User: The target is a MoaD/ThiS family protein from an unclassified Micromonospora.

Target sequence: MPVEVHIPSMLRGCTNGARTVRGSGGTLADLLVDLEARHAGVRSLMITEDGALHRRLLVYVNDREVRGVGGLQAVIQDGDIVTISPALAGGALGFAAAAALTGRWTTATAVPERR

Starting binder: SEEEIVEADMAALILLFIRLAAKGNKQGRILAETFQDWPGLDPELKRANFLVQYKKIRAFVIENGAEEYLPKVERAKRYYEQ

Structure prediction before any mutation:
């Protein structure tokens, strides 16, 4: 029962640029093991050395963030959509800082980034 | 501080990724996207992200003839491993 997993930009180095991948598992923990086998580095990035999900990394099963529904033991069912997102202080600030450092994106702010 | 030096190293590397992405380099585009939110990323996630991507960054630098960036890659690696 593969599920659709939406990959944030920070993990796309692990998925060869893919924004969405498929994975299998009855819990988030199982899904991350499956994703690691298919996309080396995904689980390694998401899980601390102590075996916990990084505090600043949000994971949603459908519209529920997993910490409200069991964390790594959150149940995943057929048709669920898993979304991984870092908790950033606004994506526009990260983009603006990168653009300021680069100097090469003279018109990059015309992109639909709204925040 | 060591953190300030590594942030400058990462800024230089990200500029390299963006420059090569602008020339049509696919791996440069993927790396630029991977690190686009770097300045706002939590320090723990910065460490994890850099270390997970280290081999790809190093290979990218070598494969594209940008070996002058290797000292920055290795310095960032040393910082995040400690």
């Amino acid at each position: 029962m593969p599920v659709e997993v939406h990959i944030p930009s920070m993990l796309r180095g692990c998925t060869n640029g893919a924004r969405t991948v498929r994975g299998s598992g009855g819990t988030l923990a199982d899904l991350l093991v499956d994703l690691e086998a298919r996309h080396a580095g995904v689980r390694s990035l998401m899980i601390t050395e102590d075996g916990a999900l990084h505090r600043r990394l949000l994971v949603y099963v459908n519209d529920r963030e997993v910490r409200g529904v069991g964390g790594l033991q959150a149940v995943i069912q057929d048709g669920d959509i898993v979304t991984i997102s870092p908790a950033l202080a606004g994506g526009a600030l990260g983009f603006a800082a990168a653009a300021a450092l680069t100097g090469r994106w003279t018109t990059a702010t015309a992109v639909p980034e709204r925040r | 501080s060591e953190e300030e030096i590594v942030e400058a190293d990462m800024a230089a590397l990200i500029l390299l990724f963006i420059r090569l992405a602008a020339k049509g380099n696919k791996q440069g585009r993927i790396l630029a996207e991977t690190f686009q939110d770097w300045p706002g990323l939590d320090p723990e996630l910065k460490r994890a992200n850099f270390l997970v991507q280290y081999k790809k960054i190093r290979a990218f630098v070598i494969e594209n003839g940008a070996e002058e960036y290797l000292p920055k890659v290795e310095r960032a690696k040393r910082y995040y491993e400690q």

All structures and effects on binding here are a prediction model's presumably reasonable guesses, not measurements.

The first round puts leucine in place of the binder's Glu33 and phenylalanine in place of its Leu45. What happens?

Model: The binder is predicted to bind far more weakly, with no reliable placement on the target. Glu33, in helix 2, lies against the target's Ser9 and forms a salt bridge with Arg12. The binder's Leu45, in helix 3, nestles among the target's Met10, His54 and Arg56. Leucine cannot make the salt bridge and phenylalanine may be too bulky, but either swap could be responsible.

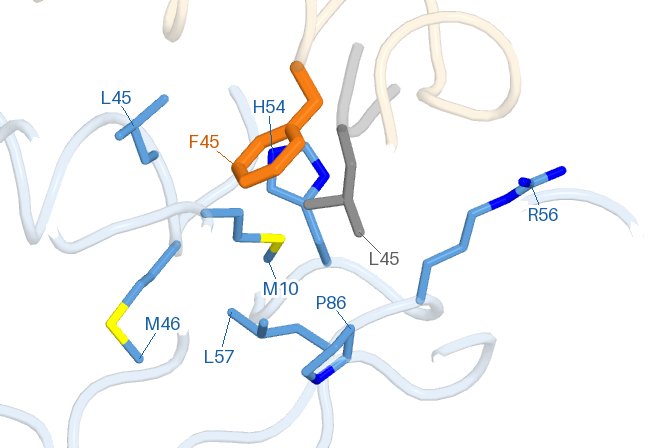
Phenylalanine in place of binder Leu45 near target Met10, His54 and Arg56, with the old side chain gray, the new one orange and target residues blue. The close-ups each come from a single predicted structure, whose polar contacts are dashed; the description keeps to bonds found in a majority of the models.

User: What about lysine in place of Gln53 and aspartate in place of Lys56?

Model: The predicted effect is strongly negative, and the binding arrangement becomes uncertain. Both original helix 3 residues rest against the target's Gly13. Glycine leaves the backbone exposed, and a short, negative aspartate may suit its carbonyl poorly.

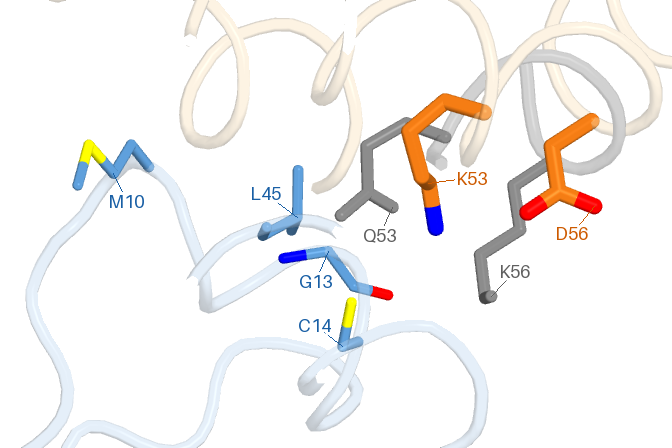
Lysine in place of Gln53 and aspartate in place of Lys56, near target Gly13 and Cys14.

User: And lysine in place of Arg19, with valine in place of Glu33?

Model: This ranks better and becomes the parent sequence, the design that further swaps build on. Position 19, in helix 1, has no lasting target contact either way. Valine gives up the salt bridge but still touches the target's Ser9 and Arg12, and the binder shifts. The charge pair is evidently dispensable, and a compact nonpolar group may fit well here, though the gain belongs to both swaps together.

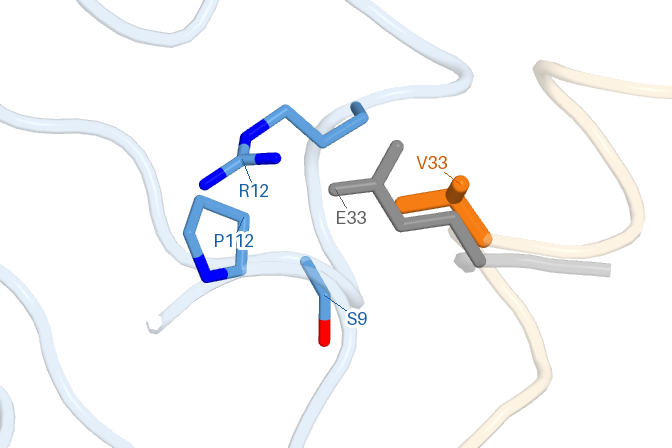
Valine in place of Glu33, beside target Ser9 and Arg12.

User: How does glycine in place of Asp37 fare, with tyrosine in place of Arg47?

Model: The pair is expected to hurt badly. In the parent sequence, Asp37 in helix 2 hydrogen-bonds to the target's Ser9, while Arg47 in helix 3 grazes the target's Glu49. Neither replacement keeps a stable contact, and the binder moves. Glycine removes the bonding group and may also loosen the helix.

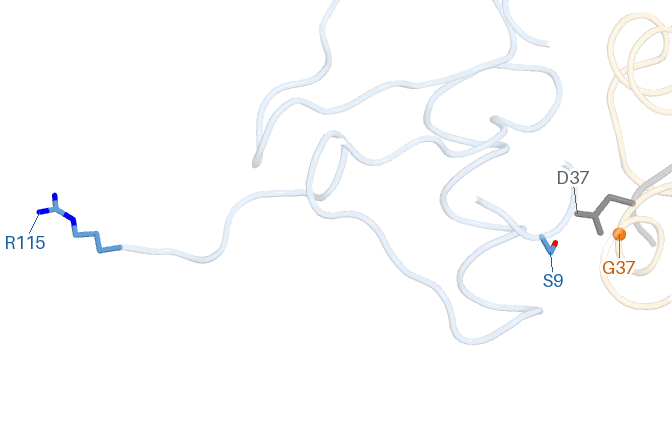
Glycine in place of Asp37, near target Ser9.

User: Suppose asparagine goes in place of Val52 and valine in place of Ala76?

Model: That is computed to be highly unfavorable, leaving no trustworthy complex. Val52, in helix 3, sits against the target's Gly41, Ser44 and Leu45, where a polar amide could be costly to bury. Ala76, in helix 4, makes no regular target contact, although valine there might disturb the fold.

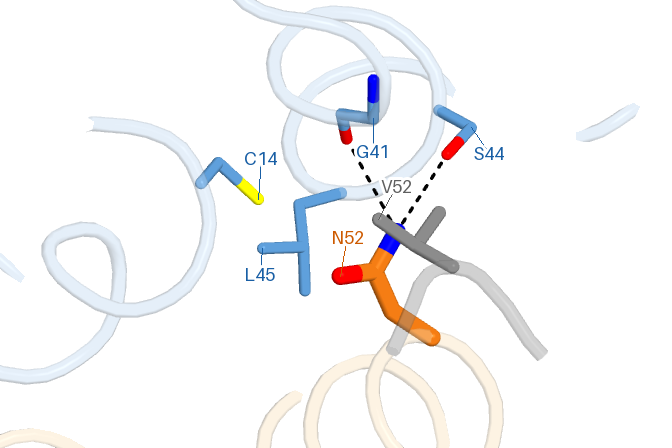
Asparagine in place of Val52, near target Gly41, Ser44 and Leu45.

User: What of leucine in place of Lys26 and asparagine in place of Asp37?

Model: Predicted binding is much weaker, and the model cannot settle on a placement. Lys26, in helix 2, only brushes the target's Asn16, whereas Asp37 bonds to its Ser9. Asparagine has a similar shape without the charge, so the carboxylate may matter, but it is not changed alone.

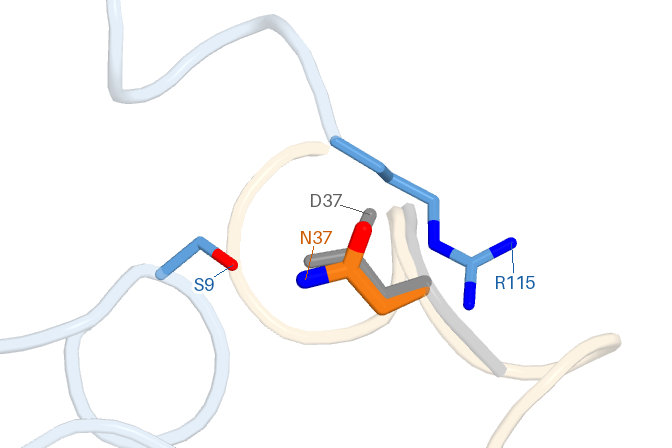
Asparagine in place of Asp37 near target Ser9, with the variant laid onto the earlier pose.

User: Next is glutamate in place of Gln36, with leucine in place of Val61.

Model: The predicted effect is about neutral, so the parent sequence stays. Gln36, in helix 2, leans on the target's Ser9. Glutamate keeps that contact and adds a hydrogen bond as the binder shifts, while position 61 in helix 3 stays out of the interface. The added bond brings this pair no clear gain.

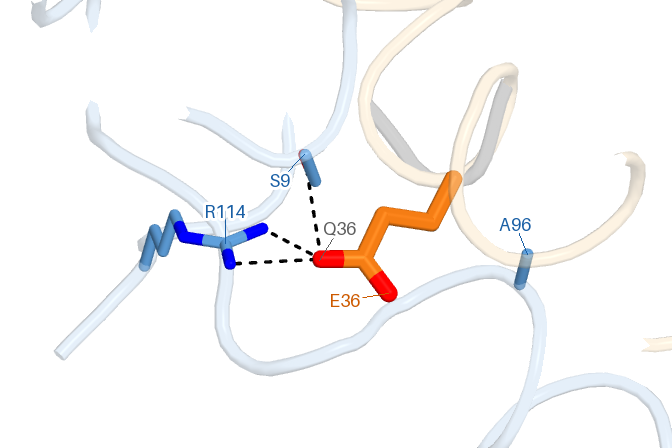
Glutamate in place of Gln36 near target Ser9 and Arg114, with the old binder laid onto the new pose.

User: How about arginine in place of Gln53 and tyrosine in place of Lys56?

Model: It ranks far worse, without a dependable bound structure. Both original residues meet the target's Gly13, and both replacements are larger. Taken with the lysine and aspartate pair, this suggests that the patch is selective, perhaps disliking positive charge at 53 or needing lysine at 56.

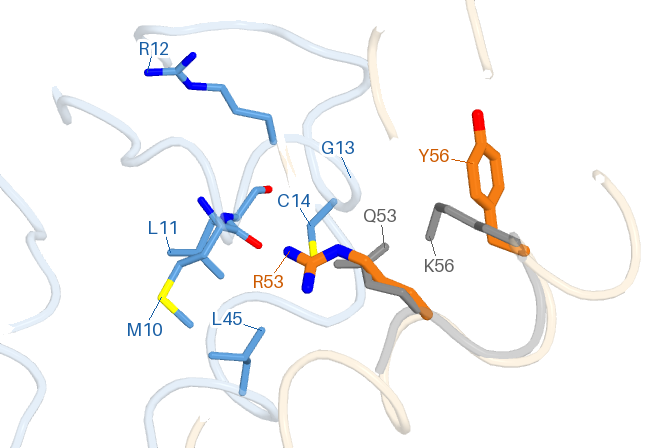
Arginine in place of Gln53 and tyrosine in place of Lys56 near target Gly13, with the variant laid onto the earlier pose.

User: And histidine in place of Gln36, with glutamine in place of Asp37?

Model: These swaps are expected to hurt considerably. The binder moves, and histidine only skims the target's Ser9, which Gln36 rests against. Gln37 still hydrogen-bonds to that serine, so having the bond is not enough. Aspartate's charge or shorter reach may count, or histidine may fit poorly.

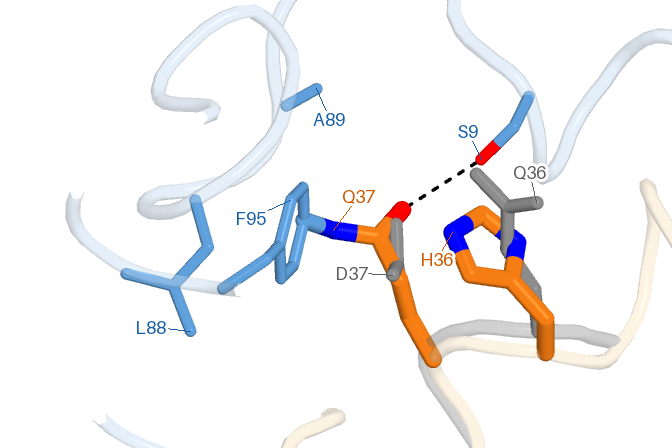
Histidine in place of Gln36 and glutamine in place of Asp37 near target Ser9 and Leu88, with the old binder laid onto the new pose.

User: What follows from glutamate in place of Asp42 and alanine in place of the binder's Leu45?

Model: The computed effect is very unfavorable, and the docking is unresolved. Asp42, in the loop after helix 2, lies against the target's Arg56, and glutamate keeps its charge but reaches further. Alanine probably leaves a gap where leucine meets the target's Met10, His54 and Arg56. With phenylalanine also faring poorly, leucine's size may be important, though both variants carry another swap.

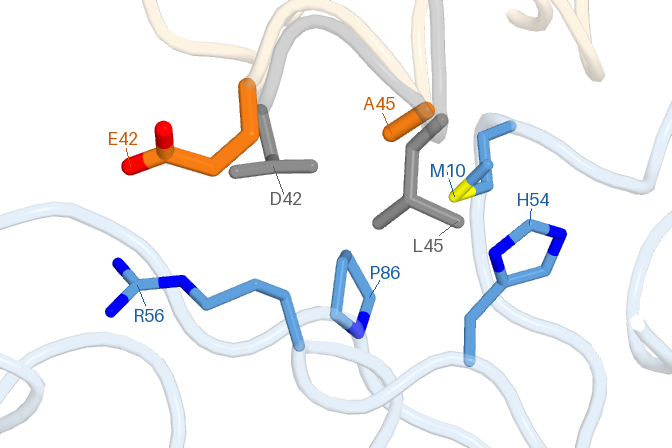
Alanine in place of Leu45 and glutamate in place of Asp42 near target Met10, His54 and Arg56, with the variant laid onto the earlier pose.

User: What about isoleucine in place of Val33 and glutamate in place of Gly40?

Model: Predicted binding is essentially unchanged, and neither swap is kept. Isoleucine touches the target's Ser9 and Arg12 as valine does. At the end of helix 2, Gly40 hardly reaches the target's Leu88. In a shifted arrangement, Glu40 settles against it and bonds backbone to backbone with Ala89, without a net benefit.

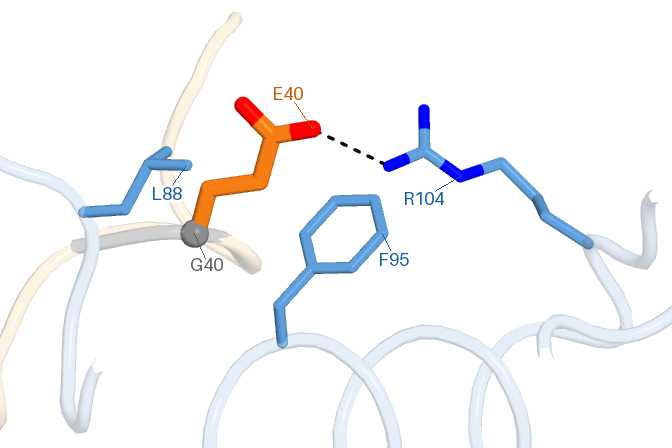
Glutamate in place of Gly40 near target Leu88, with the old binder laid onto the new pose.

User: And proline in place of Glu44, with histidine in place of Asn49?

Model: This round ranks much worse and yields no credible placement. Glu44, early in helix 3, has only a glancing contact with the target's His54, while Asn49 sits against the target's Met10 and Leu45. Proline could distort the helix, and histidine's polar ring may fit badly between those greasy side chains.

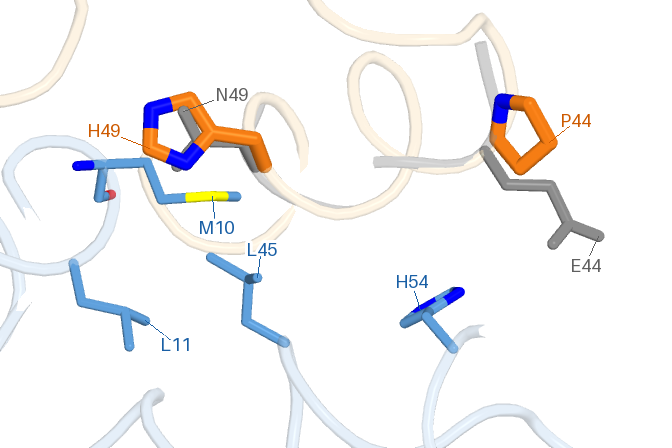
Histidine in place of Asn49 and proline in place of Glu44 near target Met10, Leu45 and His54, with the variant laid onto the earlier pose.

User: What if it is valine in place of Glu44 and isoleucine in place of Asn49?

Model: The predicted effect is sharply negative. Both keep the contacts of the residues they replace, but the binder shifts. Its Lys56 gains a hydrogen bond to the backbone of target Gly13, while Asp37 loses its bond to Ser9, Leu41 leaves Met10 and Val52 leaves Ser44. Both new side chains branch close to the backbone, which may sit awkwardly in this helix.

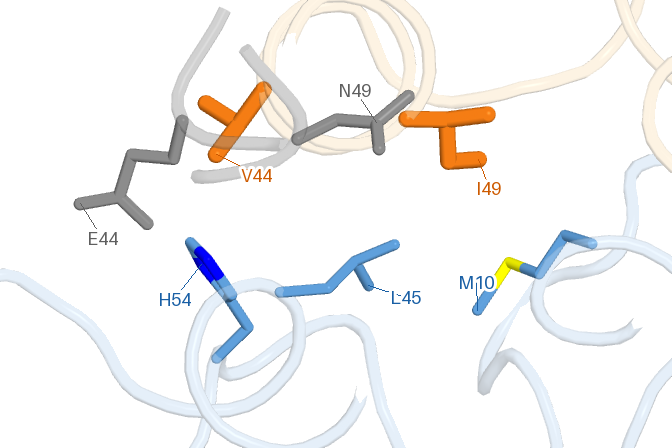
Isoleucine in place of Asn49 and valine in place of Glu44, near target Met10, Leu45 and His54.

User: How do tyrosine in place of Asp37 and phenylalanine in place of Leu41 do?

Model: The binder is predicted to bind much more weakly. Tyrosine loses the hydrogen bond to the target's Ser9, though phenylalanine, in the loop, adds the target's Leu88 to leucine's contact with Met10. The binder repositions and gains hydrogen bonds to the backbone of target Met10, Gly13 and Phe95. However, its Gln36, Asn49 and Val52 stop packing against Ser9, Met10 and Ser44, respectively. The rings may be prying apart a close fit.

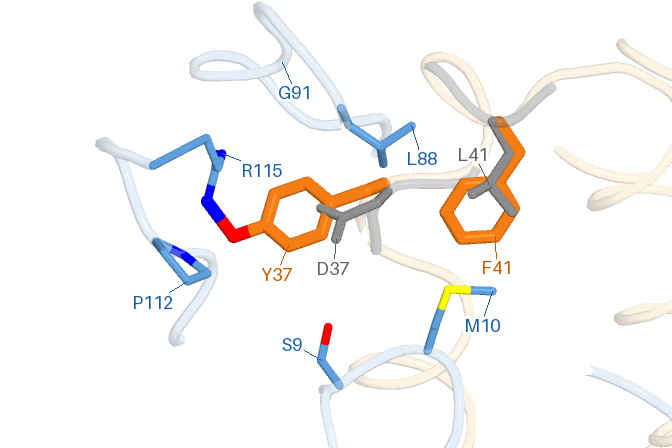
Tyrosine in place of Asp37 and phenylalanine in place of Leu41 near target Ser9, Met10 and Leu88, with the old binder laid onto the new pose.

User: What about glutamate in place of Gln36, with leucine in place of Asn49?

Model: This is predicted to bind more tightly and becomes the parent sequence. Glu36 again adds a hydrogen bond to the target's Ser9, and leucine takes over asparagine's contacts with the target's Met10 and Leu45. The binder's Gly40 gains a backbone bond with Ala89, and Lys56 trades packing against Gly13 for a bond to its backbone.

Glu36 is neutral alongside Leu61, which points toward Leu49 without isolating it. Leucine matches its nonpolar neighbors and, branching further out than isoleucine, may fit the helix more easily.

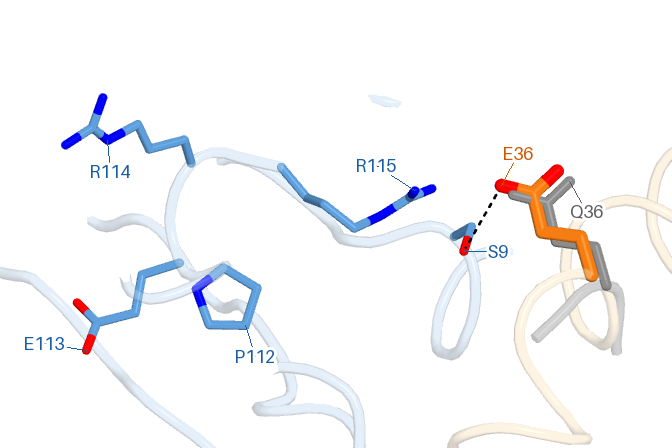
Glutamate in place of Gln36, near target Ser9 and Arg114.

User: And alanine in place of Ile18, with lysine in place of Arg29?

Model: The pair is computed to be favorable, and both swaps are kept. Neither position, in helices 1 and 2 respectively, holds a contact with the target before or after, so the contacts do not explain the gain.

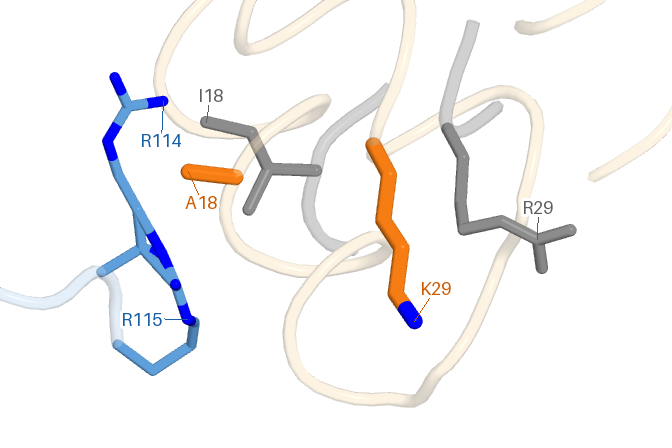
Alanine in place of Ile18 and lysine in place of Arg29, with target Arg114 and Arg115.

User: Which design is best overall, and what does this target want?

Model: The best carries Ala18, Lys19, Lys29, Val33, Glu36 and Leu49. It ranks far better than the start, and its interface is predicted with confidence.

Final binder: SEEEIVEADMAALILLFAKLAAKGNKQGKILAVTFEDWPGLDPELKRALFLVQYKKIRAFVIENGAEEYLPKVERAKRYYEQ

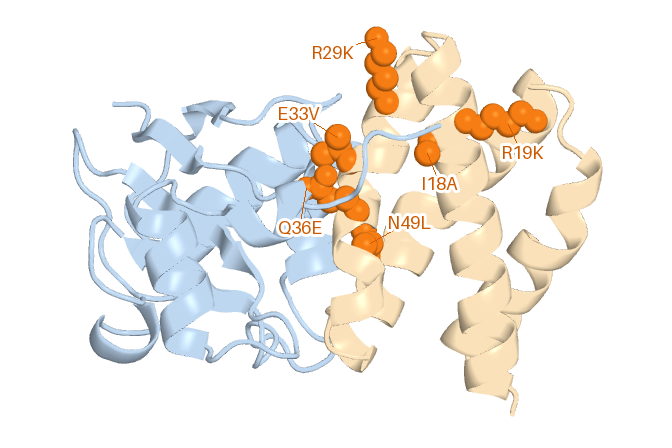
The final complex, with the target pale blue, the binder pale orange and side chains that differ from the start as orange spheres.

The predictions favor a binder whose helices 2 and 3 and connecting loop fit around the target's Ser9, Met10 and Gly13. Medium-sized nonpolar side chains carry much of that fit. The binder's Leu41, Leu45 and Leu49 gather on Met10, while its Ala48, Leu49 and Val52 cover the target's Leu45. Valine, or perhaps isoleucine, suits binder position 33 beside Arg12, with no salt bridge needed.

The favored polar groups are Asp37 bonding to the target's Ser9, with Glu36 alongside, and Thr34 and Lys56 bonding to the backbone of Gly13, with Gln53 nearby. At the edges, the binder's Ile30 meets Asn16 and Gly17, Asp42 meets Arg56, and Gly40 pairs with the backbone of Ala89.

Since all swaps come in pairs, the cautions are tentative. The predictions argue against replacing the binder's Asp37, Gln53 or Lys56, resizing its Leu45, putting an aromatic ring at 41 or a polar group at 52, and combining proline or valine at 44 with histidine or isoleucine at 49. They give little reward for extra hydrogen bonds when the existing fit is disturbed.